# Editing a minibinder against a Nocardiaceae sensory transduction regulator

The target is a sensory transduction regulator from Nocardiaceae, or possibly one domain of it.

Target sequence: MSDAAQTLLARTEAALAPLGAVERADDGSLRFEYSGALCSVSAMTLTDGLDVLALTCVLAWDVPASDAVPQRIATLNADIQFGTVLAVDRGETVDVILRYTFPAGGLDDTALTTMVLLVLSATADARETLA

Starting binder: SQKKMLEEAYEQWKEFMKYVRDLKRSGEAESFEEFFDAVEEYIEEGEEEYEEDPEDAKFSETVLQMAKAWLKLQRALQ

This is the structural model for those sequences.
């Protein structure tokens, strides 16, 4: 992880701190729970001056694989403004996640916090819809 | 309040993305570069509007930062 990505991740950890416990995983990512969803945040520098955050939030585990799953995902993605909902194929089951990667290194702390909270709000809304 | 700020940012982002989608659907841009330049001009217009009158601007400083970051990423992925 580059120094810029480490700095961005530290800023993100500070933004998340008011929401609850945040852990650093062995791979360097931030791990936390938001509204029942297990969430992960990583940071990387794609190219000079472009530092990005990648958020992954689990919406549902072990969903039975069926033709209904792609239709539910398409419905969610039609209205979502922050993130994309994806199925992770495990054969007989799928896991449903929300993922959003956005450039964050150029954002001030207010804008960074706003983006993170908007993604988490989208996660909570998507989980409620799937329930 | 934080909730009010988030709701405002959400609606402004929706407006920005509507412009992006409408521009894509219009077919007026003949290349990716023309498309990105048009989006950049829209953001710059929003920045000028914010500098002149922040209270009446279409986009807050926060959303303008988000839009600029979004565009920078789209250019890099192309």
């Amino acid at each position: 992880m580059s120094d810029a990505a480490q700095t961005l991740l530290a800023r993100t950890e500070a933004a998340l701190a008011p929401l609850g416990a945040v852990e650093r995983a062995d791979d360097g990512s931030l791990r936390f729970e938001y509204s029942g969803a297990l969430c992960s945040v990583s940071a990387m520098t794609l190219t000079d001056g472009l530092d990005v955050l990648a958020l992954t939030c689990v919406l549902a585990w072990d969903v039975p694989a069926s033709d209904a799953v792609p239709q539910r995902i398409a419905t969610l993605n039609a209205d979502i403004q922050f993130g994309t909902v994806l199925a992770v194929d495990r054969g007989e089951t799928v896991d449903v996640i929300l993922r959003y990667t956005f450039p964050a290194g150029g954002l001030d702390d207010t804008a960074l916090t706003t983006m993170v909270l908007l993604v988490l709000s989208a996660t909570a809304d998507a989980r409620e819809t799937l329930a | 309040s934080q909730k009010k700020m988030l709701e405002e940012a959400y609606e402004q982002w929706k407006e920005f993305m509507k412009y992006v989608r409408d521009l894509k659907r219009s077919g007026e841009a003949e290349s990716f570069e023309e498309f990105f330049d048009a989006v950049e001009e829209y953001i710059e217009e929003g920045e000028e509007e914010y500098e002149e009158d922040p209270e009446d601007a279409k986009f807050s400083e926060t959303v303008l930062q988000m839009a600029k970051a979004w565009l920078k990423l789209q250019r890099a992925l192309q």

All structures and binding changes described here are computed predictions, not experimental observations.

## W13E

What does W13E do in the binder's first helix?

Predicted binding is much weaker. Trp13 rests against the target's Phe82, whereas the Glu13 candidate has no reliable docked position. A charged carboxylate is probably a poor substitute for a broad ring on this aromatic surface.

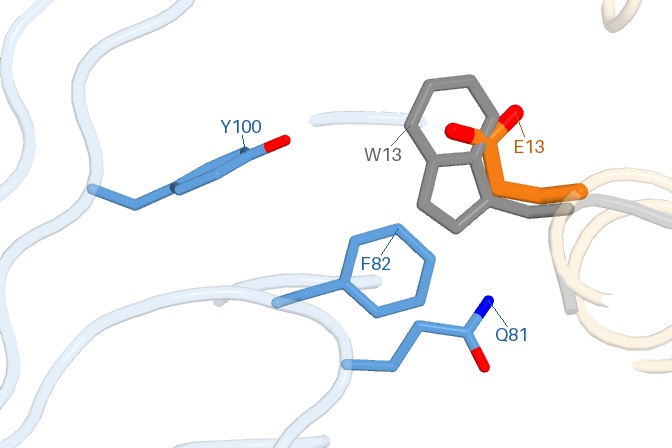
W13E near Gln81, Phe82 and Tyr100, with the old side chain gray, the new one orange and target residues blue. In every panel, a dashed line is a polar contact in that particular model; only those that persist from model to model count as bonds in the text.

## Y10F and K72E

How do Y10F and K72E fare together?

They are expected to reduce affinity. Phe10 keeps tyrosine's contacts with the target's Gln81 and Phe82 and adds Leu118. In the third helix, Glu72 still touches target Leu50 but loses lysine's hydrogen bond to the Gly49 backbone. That loss may matter, though neither edit is tested alone.

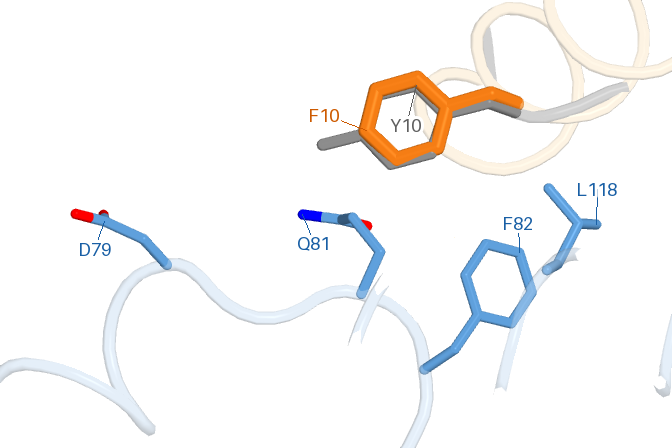
Y10F beside target Asp79, Gln81, Phe82 and Leu118.

## M66K

Can lysine replace methionine in M66K?

Predicted binding falls sharply. Met66 lies against the target's Met115, and with lysine the model cannot place the binder with certainty. The side chains are similar in length, so the likely problem is burying a charge.

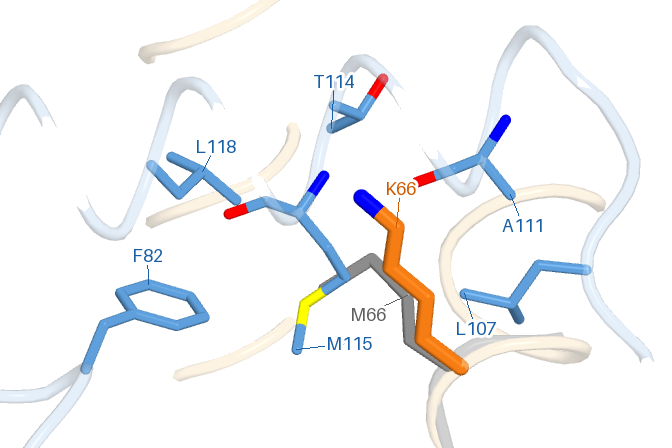
M66K overlaid on the template's pose, near target Phe82, Leu107 and Met115.

## L6F and Y10Q

What follows from pairing L6F with Y10Q?

The pair is expected to reduce affinity greatly. Phe6 keeps the target's Leu117 and Leu118 but trades Thr114 for Ser121. Gln10 touches Leu118 in place of Gln81 and Phe82, and the binder's Gln2 and Lys14 lose their contacts too. Together, the edits may shift the first helix.

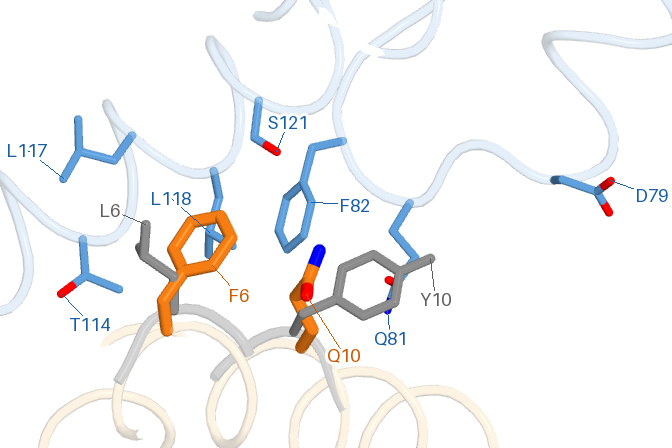
L6F and Y10Q among target Gln81, Phe82, Thr114, Leu117, Leu118 and Ser121.

## R21F and A69V

What is the effect of R21F with A69V?

Predicted binding is far weaker. Position 21 makes no lasting target contact before or after. Ala69 sits against the target's Pro103, and valine also reaches Gly106 and Leu107. Its branched side chain may crowd that loop, but an indirect effect of R21F cannot be excluded.

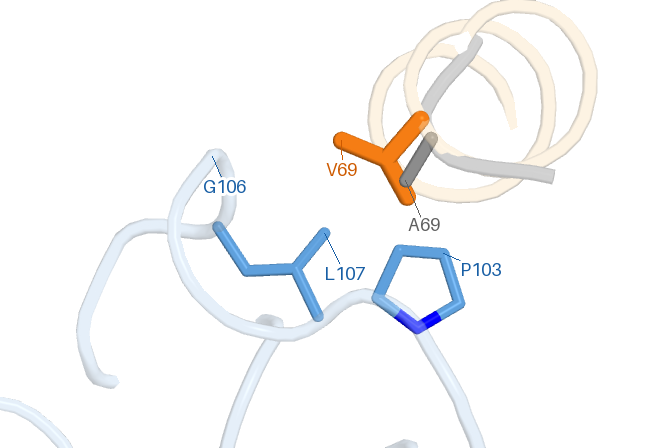
A69V beside target Pro103, Gly106 and Leu107.

## M17K

Does M17K make a difference?

Predicted binding is improved, and this candidate becomes the template. Methionine and lysine both only graze the target's Gln81, so the contacts do not explain the gain. Lysine may simply suit a position at the interface's edge.

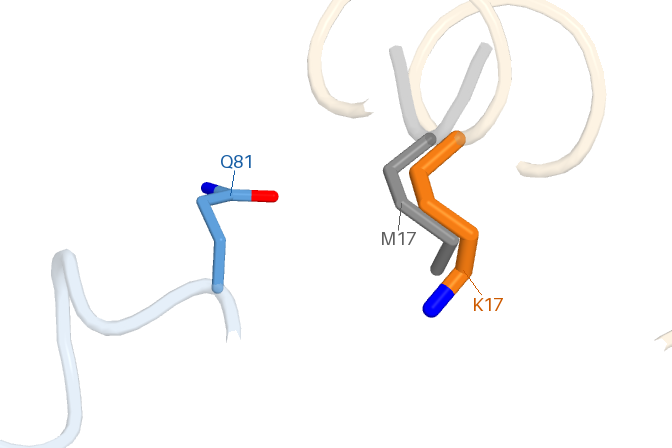
M17K near target Gln81.

## A9V and W70H

What comes of combining A9V and W70H?

The combination is expected to enhance affinity, and both edits join the template. Val9 settles against the target's Thr114 and Leu118, which alanine only brushes. His70 likewise meets target Pro103 more fully than tryptophan does. The binder's Tyr10 and Lys17 gain hydrogen bonds to the backbones of Asp79 and Gln81, respectively, and its Met5 reaches Thr114, although Gln65 leaves Ala111. A closer fit is plausible, but the credit cannot be divided.

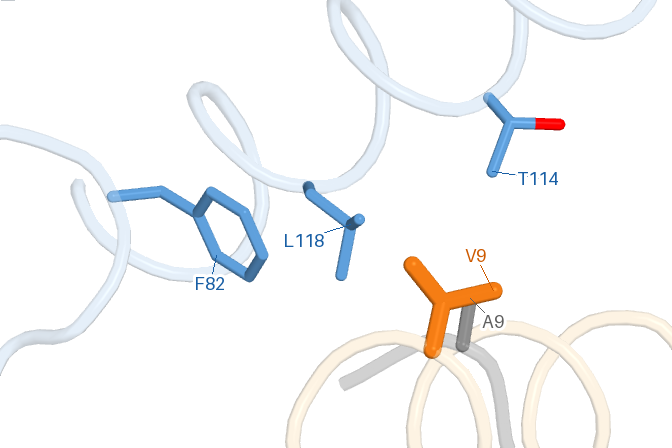
A9V beside target Phe82, Thr114 and Leu118.

## K72W and L73F

How does the target respond to K72W with L73F?

Predicted binding is greatly reduced. Phe73 extends leucine's contacts with the target's Leu50 and Pro103 to Leu46 and Val52. Trp72 stays against Leu50 but loses the hydrogen bond to Gly49. As with K72E, losing that bond accompanies weaker predicted binding, though a second edit again clouds the cause.

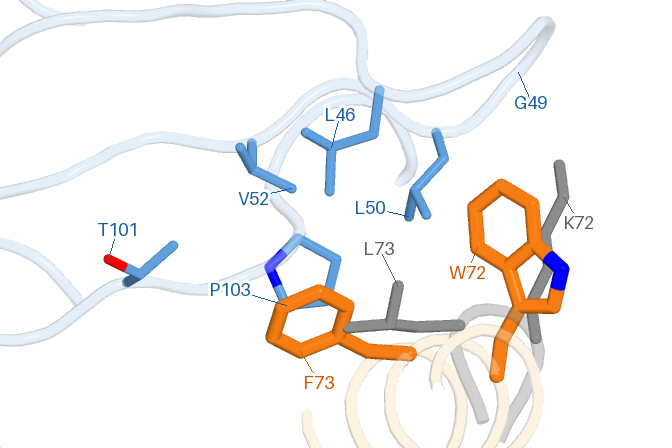
K72W and L73F near target Leu46, Gly49, Leu50, Val52 and Pro103.

## T62L

What happens with the larger side chain of T62L?

Predicted binding is weaker. Leucine touches the same target residues as threonine: Ala111, Thr114 and Met115. Meanwhile, the binder's Gln2 and Leu6 lose Leu117, and its Val9 swaps Thr114 for Phe82. The extra bulk may displace the neighboring helix.

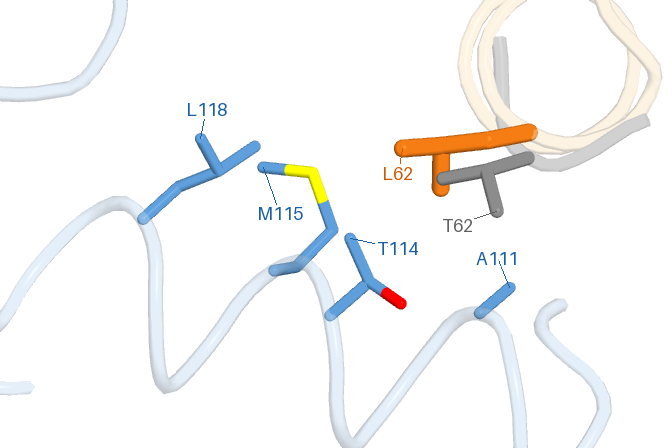
T62L against target Ala111, Thr114, Met115 and Leu118.

## V9S and Q65L

Where do V9S and Q65L leave the design?

They are expected to reduce affinity severely, and no dependable complex emerges. Serine lacks the nonpolar bulk that Val9 sets against the target's Thr114 and Leu118. Leucine cannot reproduce Gln65's hydrogen bonds to the side chain and backbone of target Asp108. Either change could be responsible.

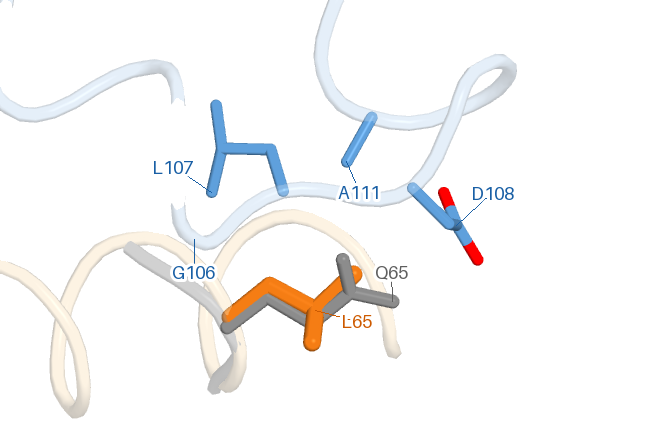
Q65L overlaid on the template's pose, near target Gly106, Leu107, Asp108 and Ala111.

## Y10I and L73F

How does Y10I perform alongside L73F?

Predicted binding is reduced. Ile10 keeps the target's Phe82 and gains Leu118, but gives up Gln81 and the hydrogen bond to Asp79. Phe73 adds target Leu46, while the binder's Lys72 loses Leu50 and its Lys17 loses the bond to Gln81. The new nonpolar contacts apparently do not offset these losses.

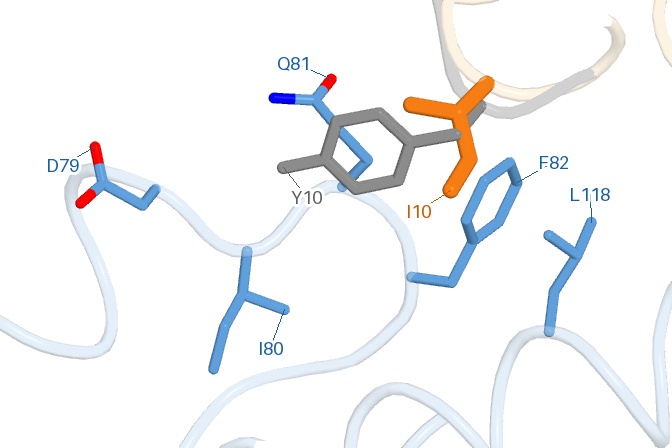
Y10I near target Asp79, Gln81, Phe82 and Leu118.

## Y10I and L73W

And what about Y10I with L73W?

Predicted binding is stronger, so both edits enter the template. Ile10 touches the target's Gln81, Phe82 and Leu118, although the backbone bonds to Asp79 and Gln81 again disappear. Trp73 keeps leucine's partners, Leu50 and Pro103, and spreads across Leu46, Val52 and Phe102. Only position 73 differs from the previous candidate, so tryptophan is favored over phenylalanine, probably because its larger ring system covers this hydrophobic patch better.

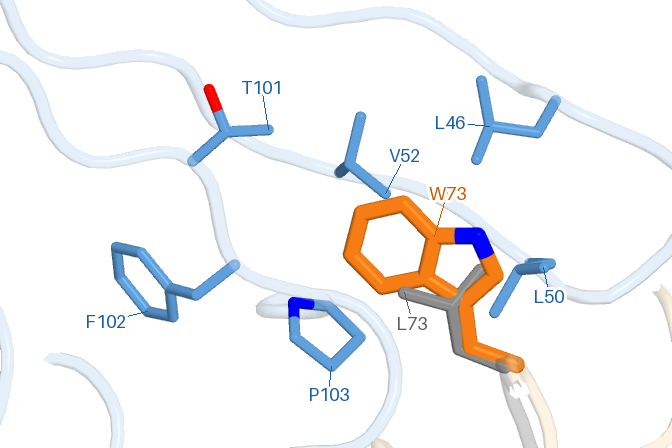
L73W among target Leu46, Leu50, Val52, Phe102 and Pro103.

## I10T and K14R

What changes with I10T and K14R?

Predicted binding is essentially unchanged, and the template stays. Thr10 keeps the target's Gln81 and Phe82 but loses Leu118, while Arg14 touches Gln81 as lysine does. The binder's Lys17 regains its bond to the Gln81 backbone, perhaps balancing the loss.

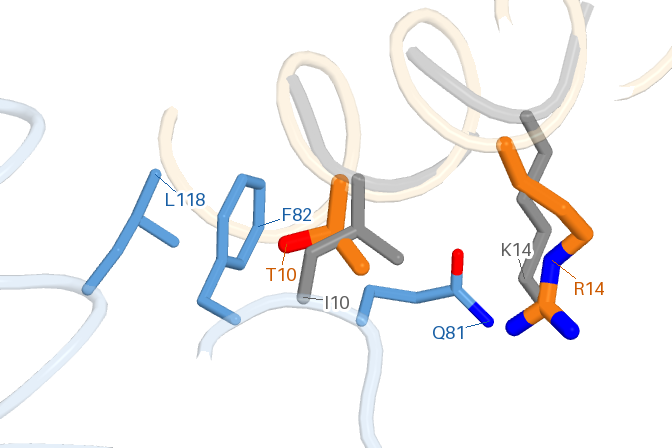
I10T and K14R beside target Gln81, Phe82 and Leu118.

## W73Y

How does W73Y compare with the template?

This edit is expected to reduce affinity. Tyrosine retains the target's Leu46, Leu50 and Pro103 but misses Val52 and Phe102, and contacts shift along both binding helices. This supports the idea that the patch needs tryptophan's breadth.

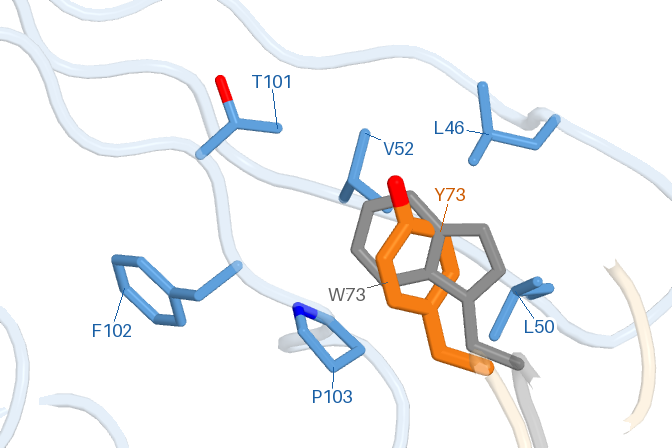
W73Y among target Leu46, Leu50, Val52, Phe102 and Pro103.

## Q65S

Does a shorter polar residue serve in Q65S?

Predicted binding is much weaker. Serine only skims the target's Gly106, Leu107, Asp108 and Ala111, without glutamine's hydrogen bonds to Asp108. Taken with the Q65L candidate, this suggests that the position needs both reach and hydrogen-bonding ability.

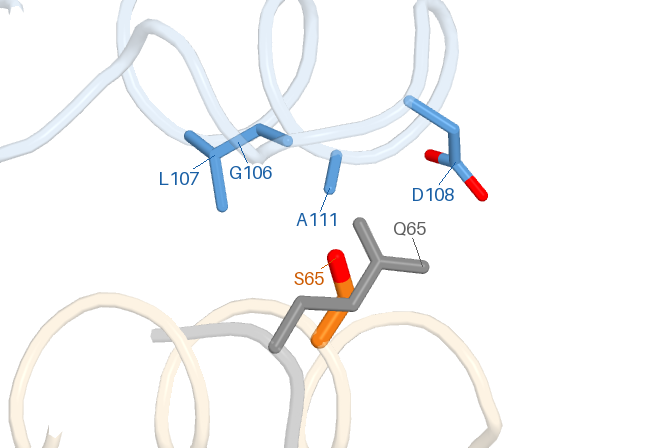
Q65S near target Gly106, Leu107, Asp108 and Ala111.

## M66R

What does arginine bring in M66R?

Predicted binding drops steeply, with no trustworthy binding arrangement. In the template, Met66 nestles among the target's Phe102, Leu107 and Met115. As with lysine, a charge seems unsuited to these nonpolar surroundings.

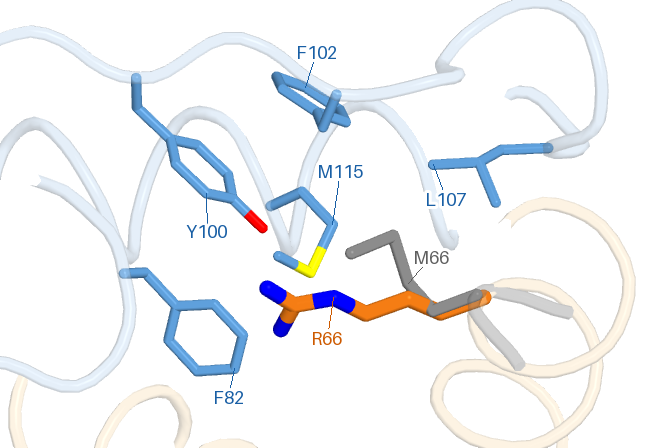
M66R overlaid on the template's pose, near target Phe102, Leu107 and Met115.

## What does this target want from a binder?

The best design carries A9V, Y10I, M17K, W70H and L73W, and its predicted binding is far stronger than the starting binder's.

Final binder: SQKKMLEEVIEQWKEFKKYVRDLKRSGEAESFEEFFDAVEEYIEEGEEEYEEDPEDAKFSETVLQMAKAHLKWQRALQ

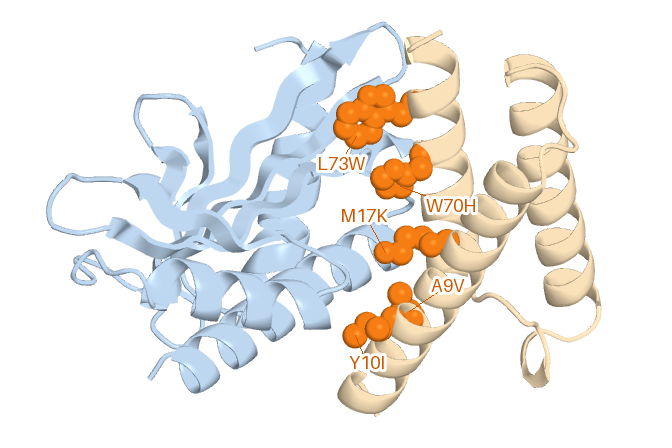
The final complex, with the target pale blue, the binder pale orange and side chains that differ from the start as orange spheres.

In the binder's first helix, the predictions favor Trp13 against the target's Phe82, with Leu6, Val9 and Ile10 gathered around target Leu118. Position 10 appears flexible, since threonine is tolerated alongside K14R. Lysine is preferred to methionine at position 17, beside target Gln81.

In the third helix, they favor compact Thr62, Gln65 hydrogen-bonded to target Asp108, nonpolar Met66 against Phe102, Leu107 and Met115, and broad Trp73 over the patch around Leu50 and Val52. Small Ala69 and His70 beside target Pro103, and Lys72 bonded to the Gly49 backbone, have support only from paired edits.

The predictions argue against glutamate at binder position 13, positive charge at 66, extra bulk at 62, a shorter side chain at 65 and a single ring at 73. Added contacts alone are a poor guide, as several candidates gain them while their predicted binding weakens.